# Side chains at the interface of a minibinder and a pterin synthase

We started with a 67-residue minibinder whose three helices lay against the loops and strands of 6-carboxy-5,6,7,8-tetrahydropterin synthase from Acidobacteriota. Every structure and binding effect here was computed, not measured.

Starting binder: RYNMTKEEFKQLFKNFISQLIGLSKEYAKEFLEGPMAPMVDAFLEKAEEIDPELAKEFRAEIEAVKQ

Target: MKAYLTRRYRFSASHRLHCAGMSAEENRAVYGKCNNPHGHGHNYFVEVTVAGQVDAKTGMVCNLADLDAFVNEKIVKRFDFENLNTLPEFAARVPTTENLCVEIYEILQREFHHAEIEKVRMEETMLNAFEYAGGREPRH

Structure prediction before any mutation:
Amino acid sequence: MKAYLTRRYRFSASHRLHCAGMSAEENRAVYGKCNNPHGHGHNYFVEVTVAGQVDAKTGMVCNLADLDAFVNEKIVKRFDFENLNTLPEFAARVPTTENLCVEIYEILQREFHHAEIEKVRMEETMLNAFEYAGGREPRH
Amino acid sequence: RYNMTKEEFKQLFKNFISQLIGLSKEYAKEFLEGPMAPMVDAFLEKAEEIDPELAKEFRAEIEAVKQ
């Protein structure tokens, strides 16, 4: 029996949206206020959805402590209280919330092996949410 | 929850404050009260959880920058 488990996490990070391959005018037009050279901060929410068979003995898709330990150590600790622009993951990639969401998904896909990664969903404000499912249609 | 030592957290705060070096006090105030207010709030909240005296130190440092 395949089922889905969603866990929520949070971290806070700052960023500037700026593409070195574009002119100053182009950057201001594309990113608006987010191109401010001094950056801005967000309190991010991250939802991780995993999928798997419900274990007949334990009744669980995966051990929640394993998921929480992985996400807190490999994702939250990595990004929390950082300026995203200074991190190697964003040396050649603009640290948009979309790109951060994709990066988090890919970290999980590469390194978390206790369940299938169904999707990652992120909120940077109450107005915006970003979701990535590895190029597949996400399931309910 | 992840493990972060008090020393690691103080270094993150130092890094955050260091980006204010070279800004005018007026711009640093605008920066801390506007675009970076979410970071200020997060630092103070986490500092209070670790050690209320650390939160007091961070708050004083933030206010000194705004002077």

The binder's first and third helices gathered around target Phe81, while its second met target His38. Binder Pro35 through Met39 followed the target's Ser12–Ser14 and Gly39–His42 stretches, and the binder's N-terminal loop reached the target helix carrying Lys77. Each mutant was made from, and compared with, the best design so far, which we called the parent.

## 1. p.Phe9Trp + p.Met39Asp + p.Ala42Trp

Binder Phe9, Met39 and Ala42 all touched target Phe81, and Met39 also covered target Ser12–Ser14 and Gly41. The mutant was predicted to engage the target far less tightly than the parent. No reliable pose emerged. A buried carboxylate or crowding by the tryptophans could have been responsible.

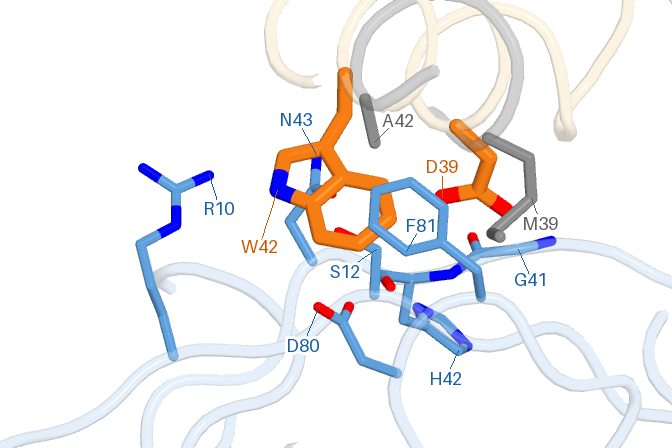
Substitutions p.Met39Asp + p.Ala42Trp on the parent's pose near target Ser12, Gly41 and Phe81, with old side chains gray, new ones orange and target residues blue. These views use one predicted model apiece and draw its polar contacts as dashes; the description keeps to bonds found in a majority of the models.

## 2. p.Tyr2Arg + p.Phe9Leu + p.Tyr27Asp

Binder Tyr2 lay along target Asn72, Val76 and Lys77 and hydrogen-bonded to Asp80, while binder Phe9 and Tyr27 met target Phe81 and His38, respectively. Computed affinity sank far below the parent's. The binder could not be placed with confidence, perhaps because three aromatic rings went at once.

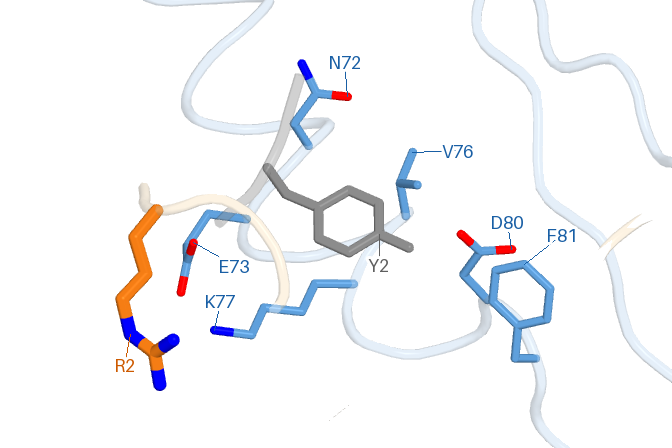
Substitution p.Tyr2Arg on the parent's pose, beside target Asn72, Lys77 and Asp80.

## 3. p.Met39Ile

Here only binder Met39 changed, where it lay between the target's strands and Phe81. Predicted affinity decreased sharply relative to the parent, and the pose became uncertain. Isoleucine is also hydrophobic, so shape was the likely problem: it branches close to the backbone, where the strands may have left little room.

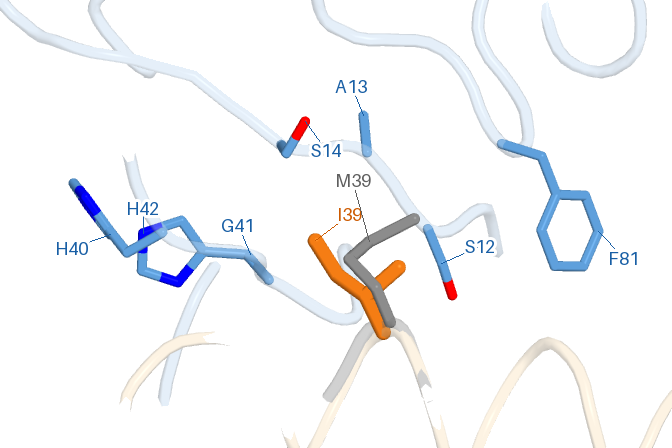
Substitution p.Met39Ile on the parent's pose, among target Ser12–Ser14, Gly41 and Phe81.

## 4. p.Phe31Thr + p.Met36Gln

Binder Phe31 rested against target His38, and binder Met36 against target Ser14, Gly39 and His40. With both replaced, the modelled verdict for binding was severe impairment. There was no dependable pose to inspect, though a polar amide may have suited methionine's niche poorly.

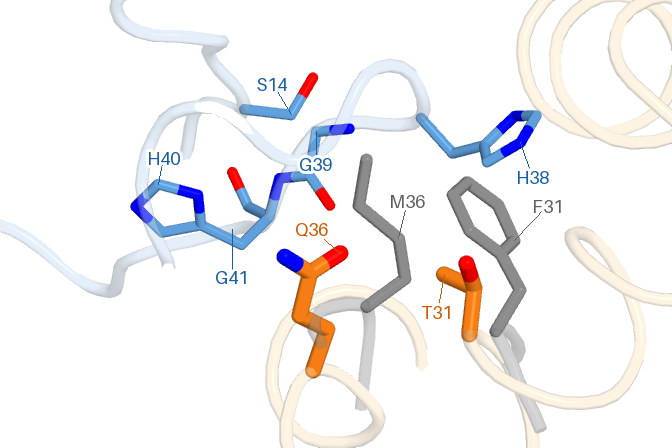
Substitutions p.Phe31Thr + p.Met36Gln on the parent's pose, near target Ser14, His38 and His40.

## 5. p.Arg1Val + p.Phe9Arg + p.Met36Gln

Binder Arg1 grazed target Asn72, binder Phe9 met target Phe81, and binder Met36 sat by target His40. This binder was expected to hold on far less tightly than the parent. Again it lacked a convincing pose. The recurring glutamine was one suspect, and a charge in place of Phe9 was another.

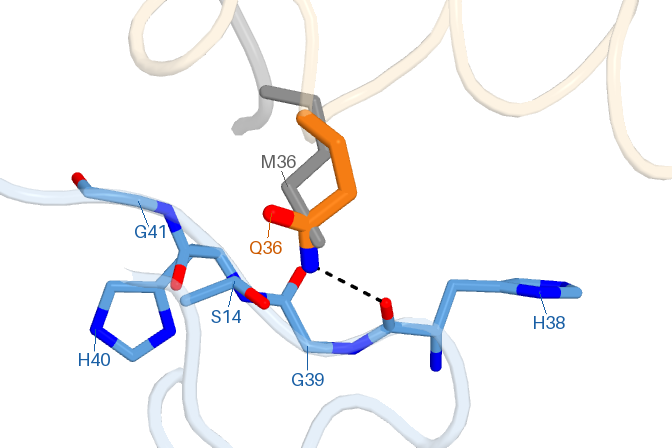
Substitution p.Met36Gln beside target Ser14, Gly39 and His40.

## 6. p.Leu12Lys

Binder Leu12, in the first helix, leaned on target Phe81. The mutant's predicted affinity rose above the parent's, and it became the new parent. Lysine kept the ring contact while adding a hydrogen bond to the backbone of target Asp80 and a salt bridge to target Glu82. It apparently suited a ring flanked by acidic residues, offering a hydrocarbon stem to the ring and a positive tip to its neighbors.

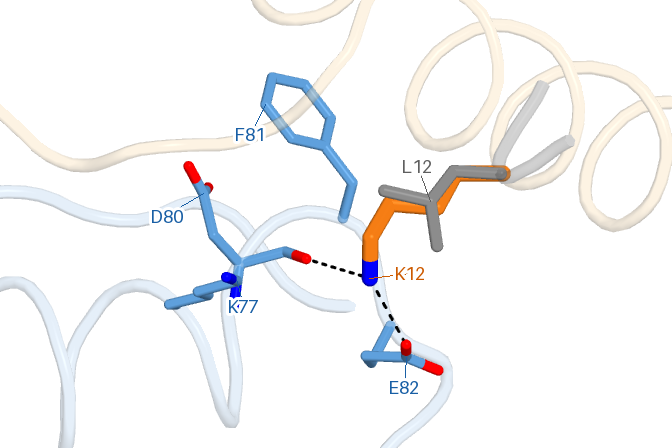
Substitution p.Leu12Lys beside target Asp80, Phe81 and Glu82.

## 7. p.Glu8Tyr + p.Lys12His + p.Leu23Ser

Binder Glu8 had no stable partner, Lys12 held target Asp80–Glu82, and binder Leu23 touched target His38. Modelled affinity decreased greatly. Binder His12 kept only the contact with target Phe81, Ser23 merely brushed target His38, and binder Asn3 lost its backbone hydrogen bond to target Lys77. Histidine, shorter and mostly neutral, probably could not do lysine's job, though its effect was not isolated.

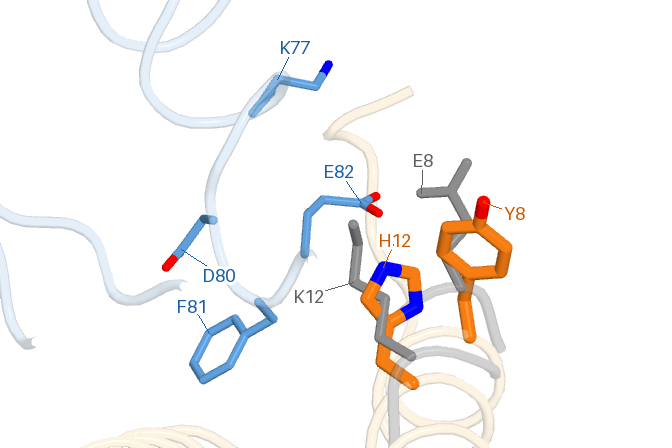
Substitutions p.Glu8Tyr + p.Lys12His near target Lys77, Phe81 and Glu82.

## 8. p.Arg1Gly + p.Met36Glu + p.Ala42Glu

Binder Arg1 skimmed target Asn72, Met36 occupied its niche by target His40, and binder Ala42 touched target Phe81. The computed verdict was a large impairment of binding. Binder Glu42 gained a salt bridge to target Arg10, but binder Glu36 retained only target His40, and binder Pro35 lost its backbone hydrogen bond to target Gly41. An added charge pair seemingly could not pay for loosened packing along the strands.

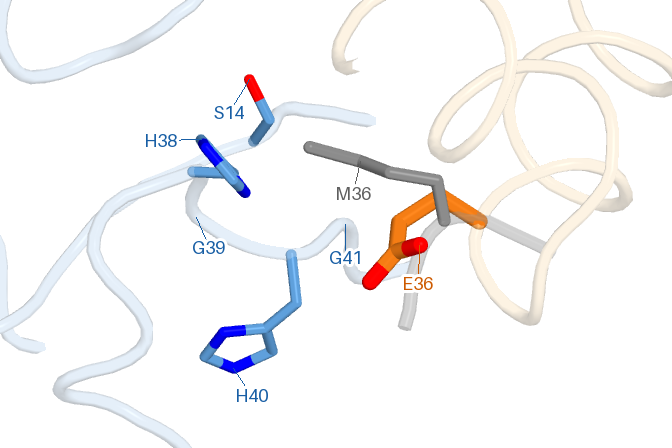
Substitution p.Met36Glu near target Ser14, His40 and Gly41.

## 9. p.Glu8Lys + p.Lys12Arg + p.Phe43Leu

On the binder, Glu8 made no lasting contact, Lys12 spanned target Asp80–Glu82, and Phe43 met target Phe81. The mutant was predicted to engage much less tightly than the parent. Yet binder Arg12 kept the salt bridge and Leu43 still touched the ring, so those contacts did not explain it. Farther away, binder Met36 and Pro38 lost packing against target Gly39, Gly41 and His42, suggesting a shifted fit.

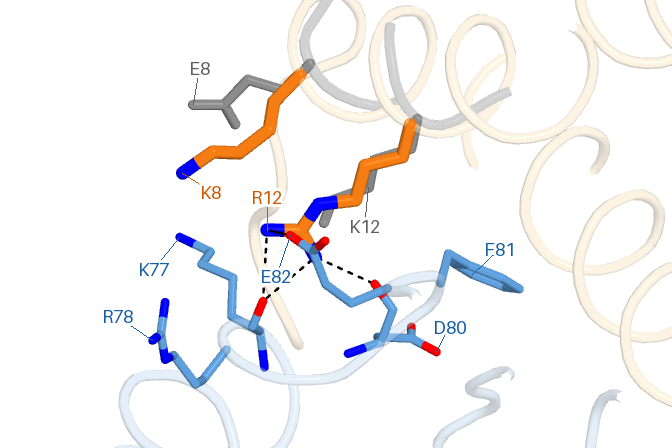
Substitutions p.Glu8Lys + p.Lys12Arg near target Lys77, Asp80 and Glu82.

## 10. p.Tyr27Gly + p.Phe43Leu + p.Lys46Phe

Binder Tyr27 lay against target His38, while binder Phe43 and Lys46 bordered target Phe81. Expected affinity fell below the parent's. Both new third-helix residues still reached that ring, but Gly27 lost hold of the target and the binder's N-terminal contacts rearranged. Glycine may have cost both packing and helix stability.

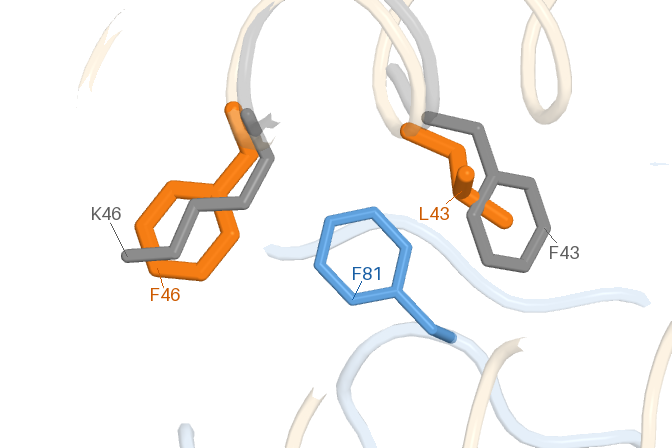
Substitutions p.Phe43Leu + p.Lys46Phe around target Phe81.

## 11. p.Met39Ser

We returned to binder Met39, which touched target Ser12–Ser14, Gly41 and Phe81. With serine there, predicted affinity roughly matched the parent's, and the parent was retained. Serine only grazed the strands, while binder Pro38 traded packing against target His42 for a backbone hydrogen bond to target Asn43. This suggested that isoleucine's shape had mattered more than methionine's absence.

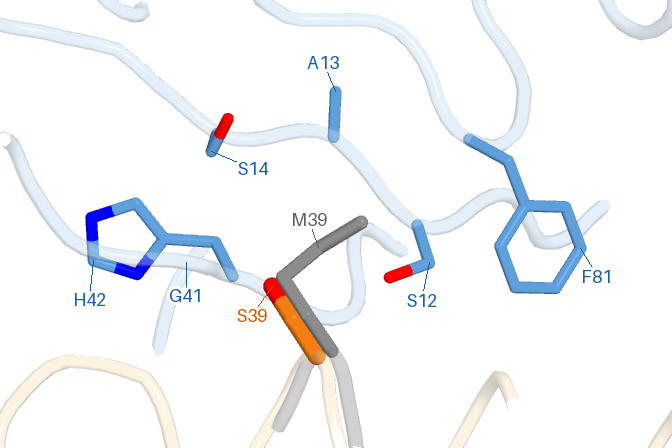
Substitution p.Met39Ser near target Ser12–Ser14 and Gly41.

## 12. p.Arg1Tyr + p.Tyr2His + p.Leu23Met

Binder Arg1 and Tyr2 lay by the target helix, with Tyr2 bonded to target Asp80, and binder Leu23 met target His38. The modelled verdict for binding was essentially no change, so the parent stayed. Binder His2 had no persistent contact, while Met23 preserved leucine's. Possibly in compensation, binder Glu8 formed a salt bridge with target Lys77, and binder Tyr27 hydrogen-bonded to target His38.

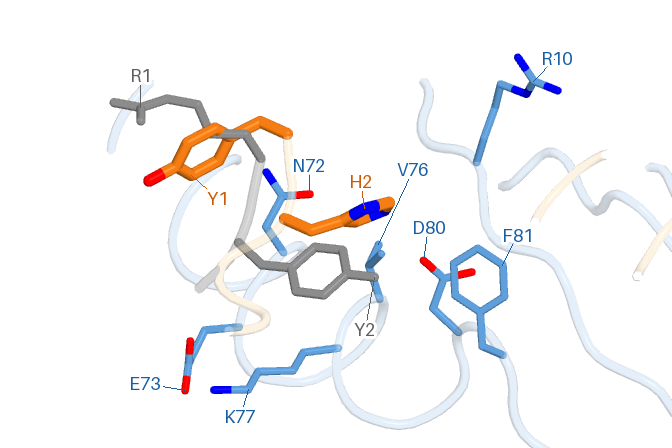
Substitutions p.Arg1Tyr + p.Tyr2His near target Asn72, Lys77 and Asp80.

## 13. p.Lys12Ile + p.Pro35Asp

Binder Lys12 engaged target Asp80–Glu82, and binder Pro35 rested on target His40 while bonding backbone to backbone with Gly41. The mutant was computed to bind far less tightly than the parent, and its placement was unresolved. Losing lysine's charge, proline's restraint on the loop, or both could have caused this.

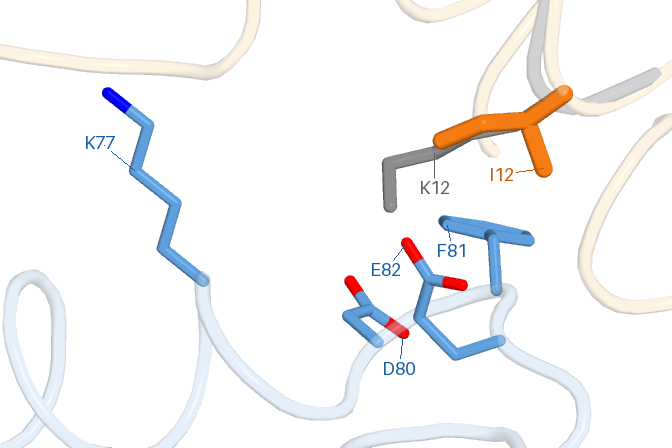
Substitution p.Lys12Ile on the parent's pose, beside target Asp80–Glu82.

## 14. p.Arg1Ser + p.Phe31Ala

Binder Arg1 scarcely reached target Asn72, and binder Phe31 pressed against target His38. Predicted affinity climbed above the parent's, and both substitutions were carried forward. Binder Ser1 made a backbone hydrogen bond to target Asn72, Ala31 still touched target His38, and binder Gln19 gained a hydrogen bond to target Asn83. Smaller side chains may have let the binder settle better, although neither could be credited alone.

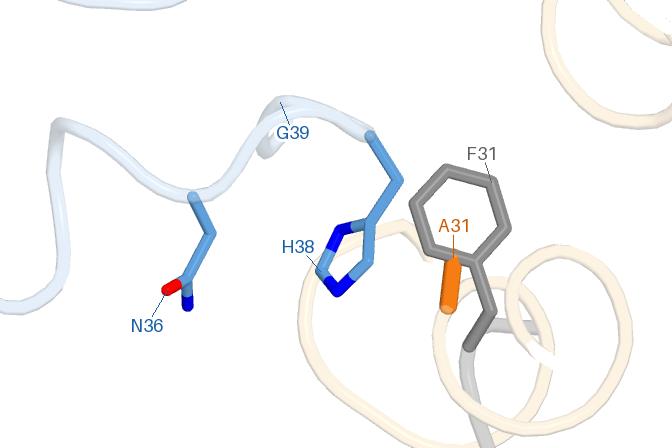
Substitution p.Phe31Ala beside target Asn36, His38 and Gly39.

## 15. p.Gln19His + p.Met36Arg

Binder Gln19 bonded to target Asn83, and binder Met36 nestled against target Ser14, Gly39 and His40. Computed affinity decreased relative to the parent. His19 preserved the bond, but Arg36 found no steady partner, and binder Pro35 let go of target His40 and Gly41. As with glutamate earlier, a charge at binder position 36 appeared to unseat the adjoining loop.

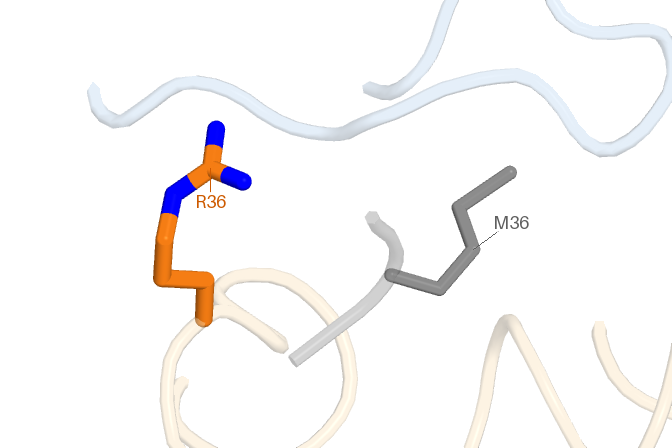
Substitution p.Met36Arg with the parent laid onto the mutant's pose, and no target residue near enough to draw.

## 16. p.Leu23Arg + p.Phe43Glu

Binder Leu23 contacted target His38, and binder Phe43 contacted target Phe81. The predicted verdict was heavily impaired binding. Binder Arg23 only brushed target Pro37. Binder Glu43 still touched target Phe81 and bonded to its backbone, but sat close to target Asp80. Repulsion between the acids, and the cost of burying a charge, plausibly outweighed that bond.

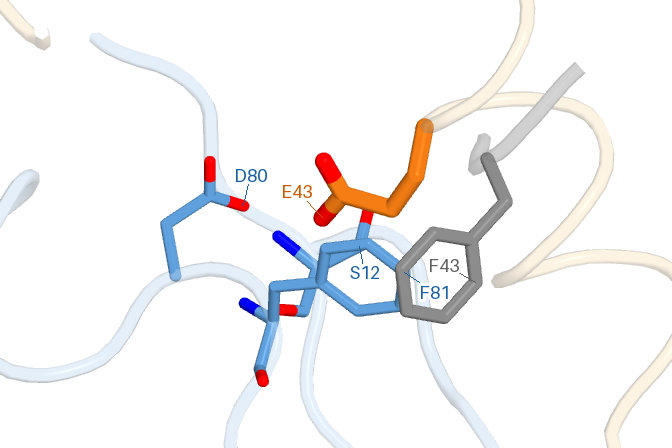
Substitution p.Phe43Glu near target Ser12, Asp80 and Phe81.

## 17. p.Tyr2Arg + p.Leu20Phe + p.Pro38Ile

On the binder, Tyr2 lay along the target helix and Asp80, Leu20 grazed target His38, and Pro38 covered target Gly41 and His42. This mutant was predicted to engage more tightly than the parent, and replaced it. Binder Arg2 and Phe20 made no lasting target contact, while Ile38 kept proline's partners. Binder Asn3 gained packing against target Asn72 and a hydrogen bond to Glu73, and binder Glu8 paired with target Lys77. A repositioned N-terminus may have helped, but the substitutions were not tested apart.

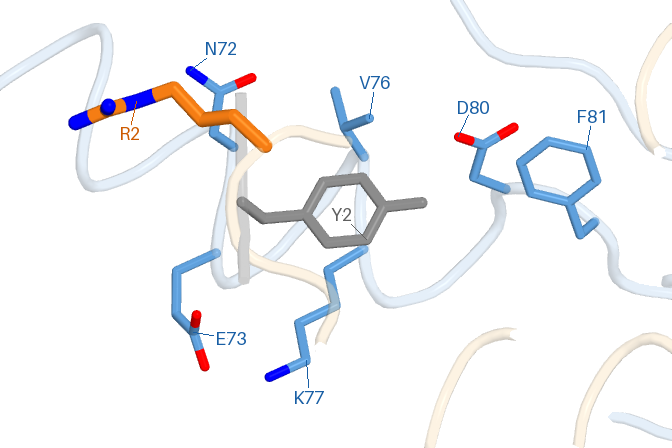
Substitution p.Tyr2Arg near target Asn72, Glu73 and Lys77.

## What the target asked of a binder

Mutant 17 was the best overall, with predicted binding far better than the start's. It carried p.Arg1Ser + p.Tyr2Arg + p.Leu12Lys + p.Leu20Phe + p.Phe31Ala + p.Pro38Ile.

Final binder: SRNMTKEEFKQKFKNFISQFIGLSKEYAKEALEGPMAIMVDAFLEKAEEIDPELAKEFRAEIEAVKQ

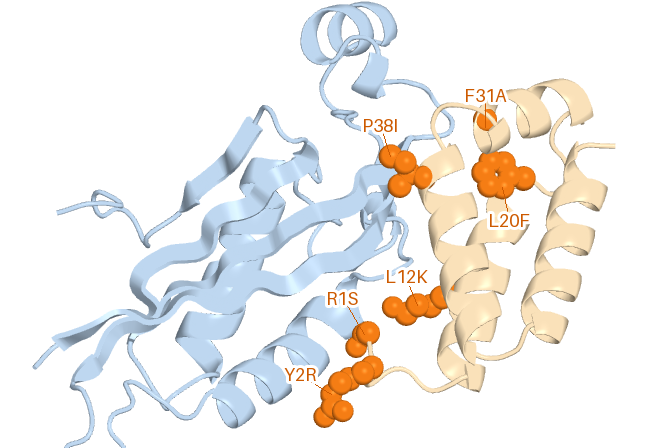
The final complex, with the target pale blue, the binder pale orange and side chains that differ from the start as orange spheres.

The predictions favored a largely nonpolar enclosure for target Phe81, built from binder Met4, Phe9, Met39, Ala42, Phe43 and the stem of Lys46. They most clearly favored lysine at binder position 12, where it joined that packing and reached target Glu82.

Along the target's strands, they favored binder Pro35 with its backbone hydrogen bond, uncharged Met36, and nonpolar proline or isoleucine at 38. Binder position 39 accepted methionine or small serine, but not branched isoleucine. At target His38, the best design kept binder Tyr27 and needed only alanine at 31. Binder Asn3, Glu8 and Gln19 supplied polar contacts at the rim, while Tyr2 was replaceable despite looking well engaged.

The predictions disfavored mutants with polar or charged replacements for binder Met36, acids at 35, 39, 42 or 43, or replacements for Phe9, Lys12, Tyr27 or Phe43. Because those substitutions came in combinations, each warning was less certain than the one against isoleucine at 39.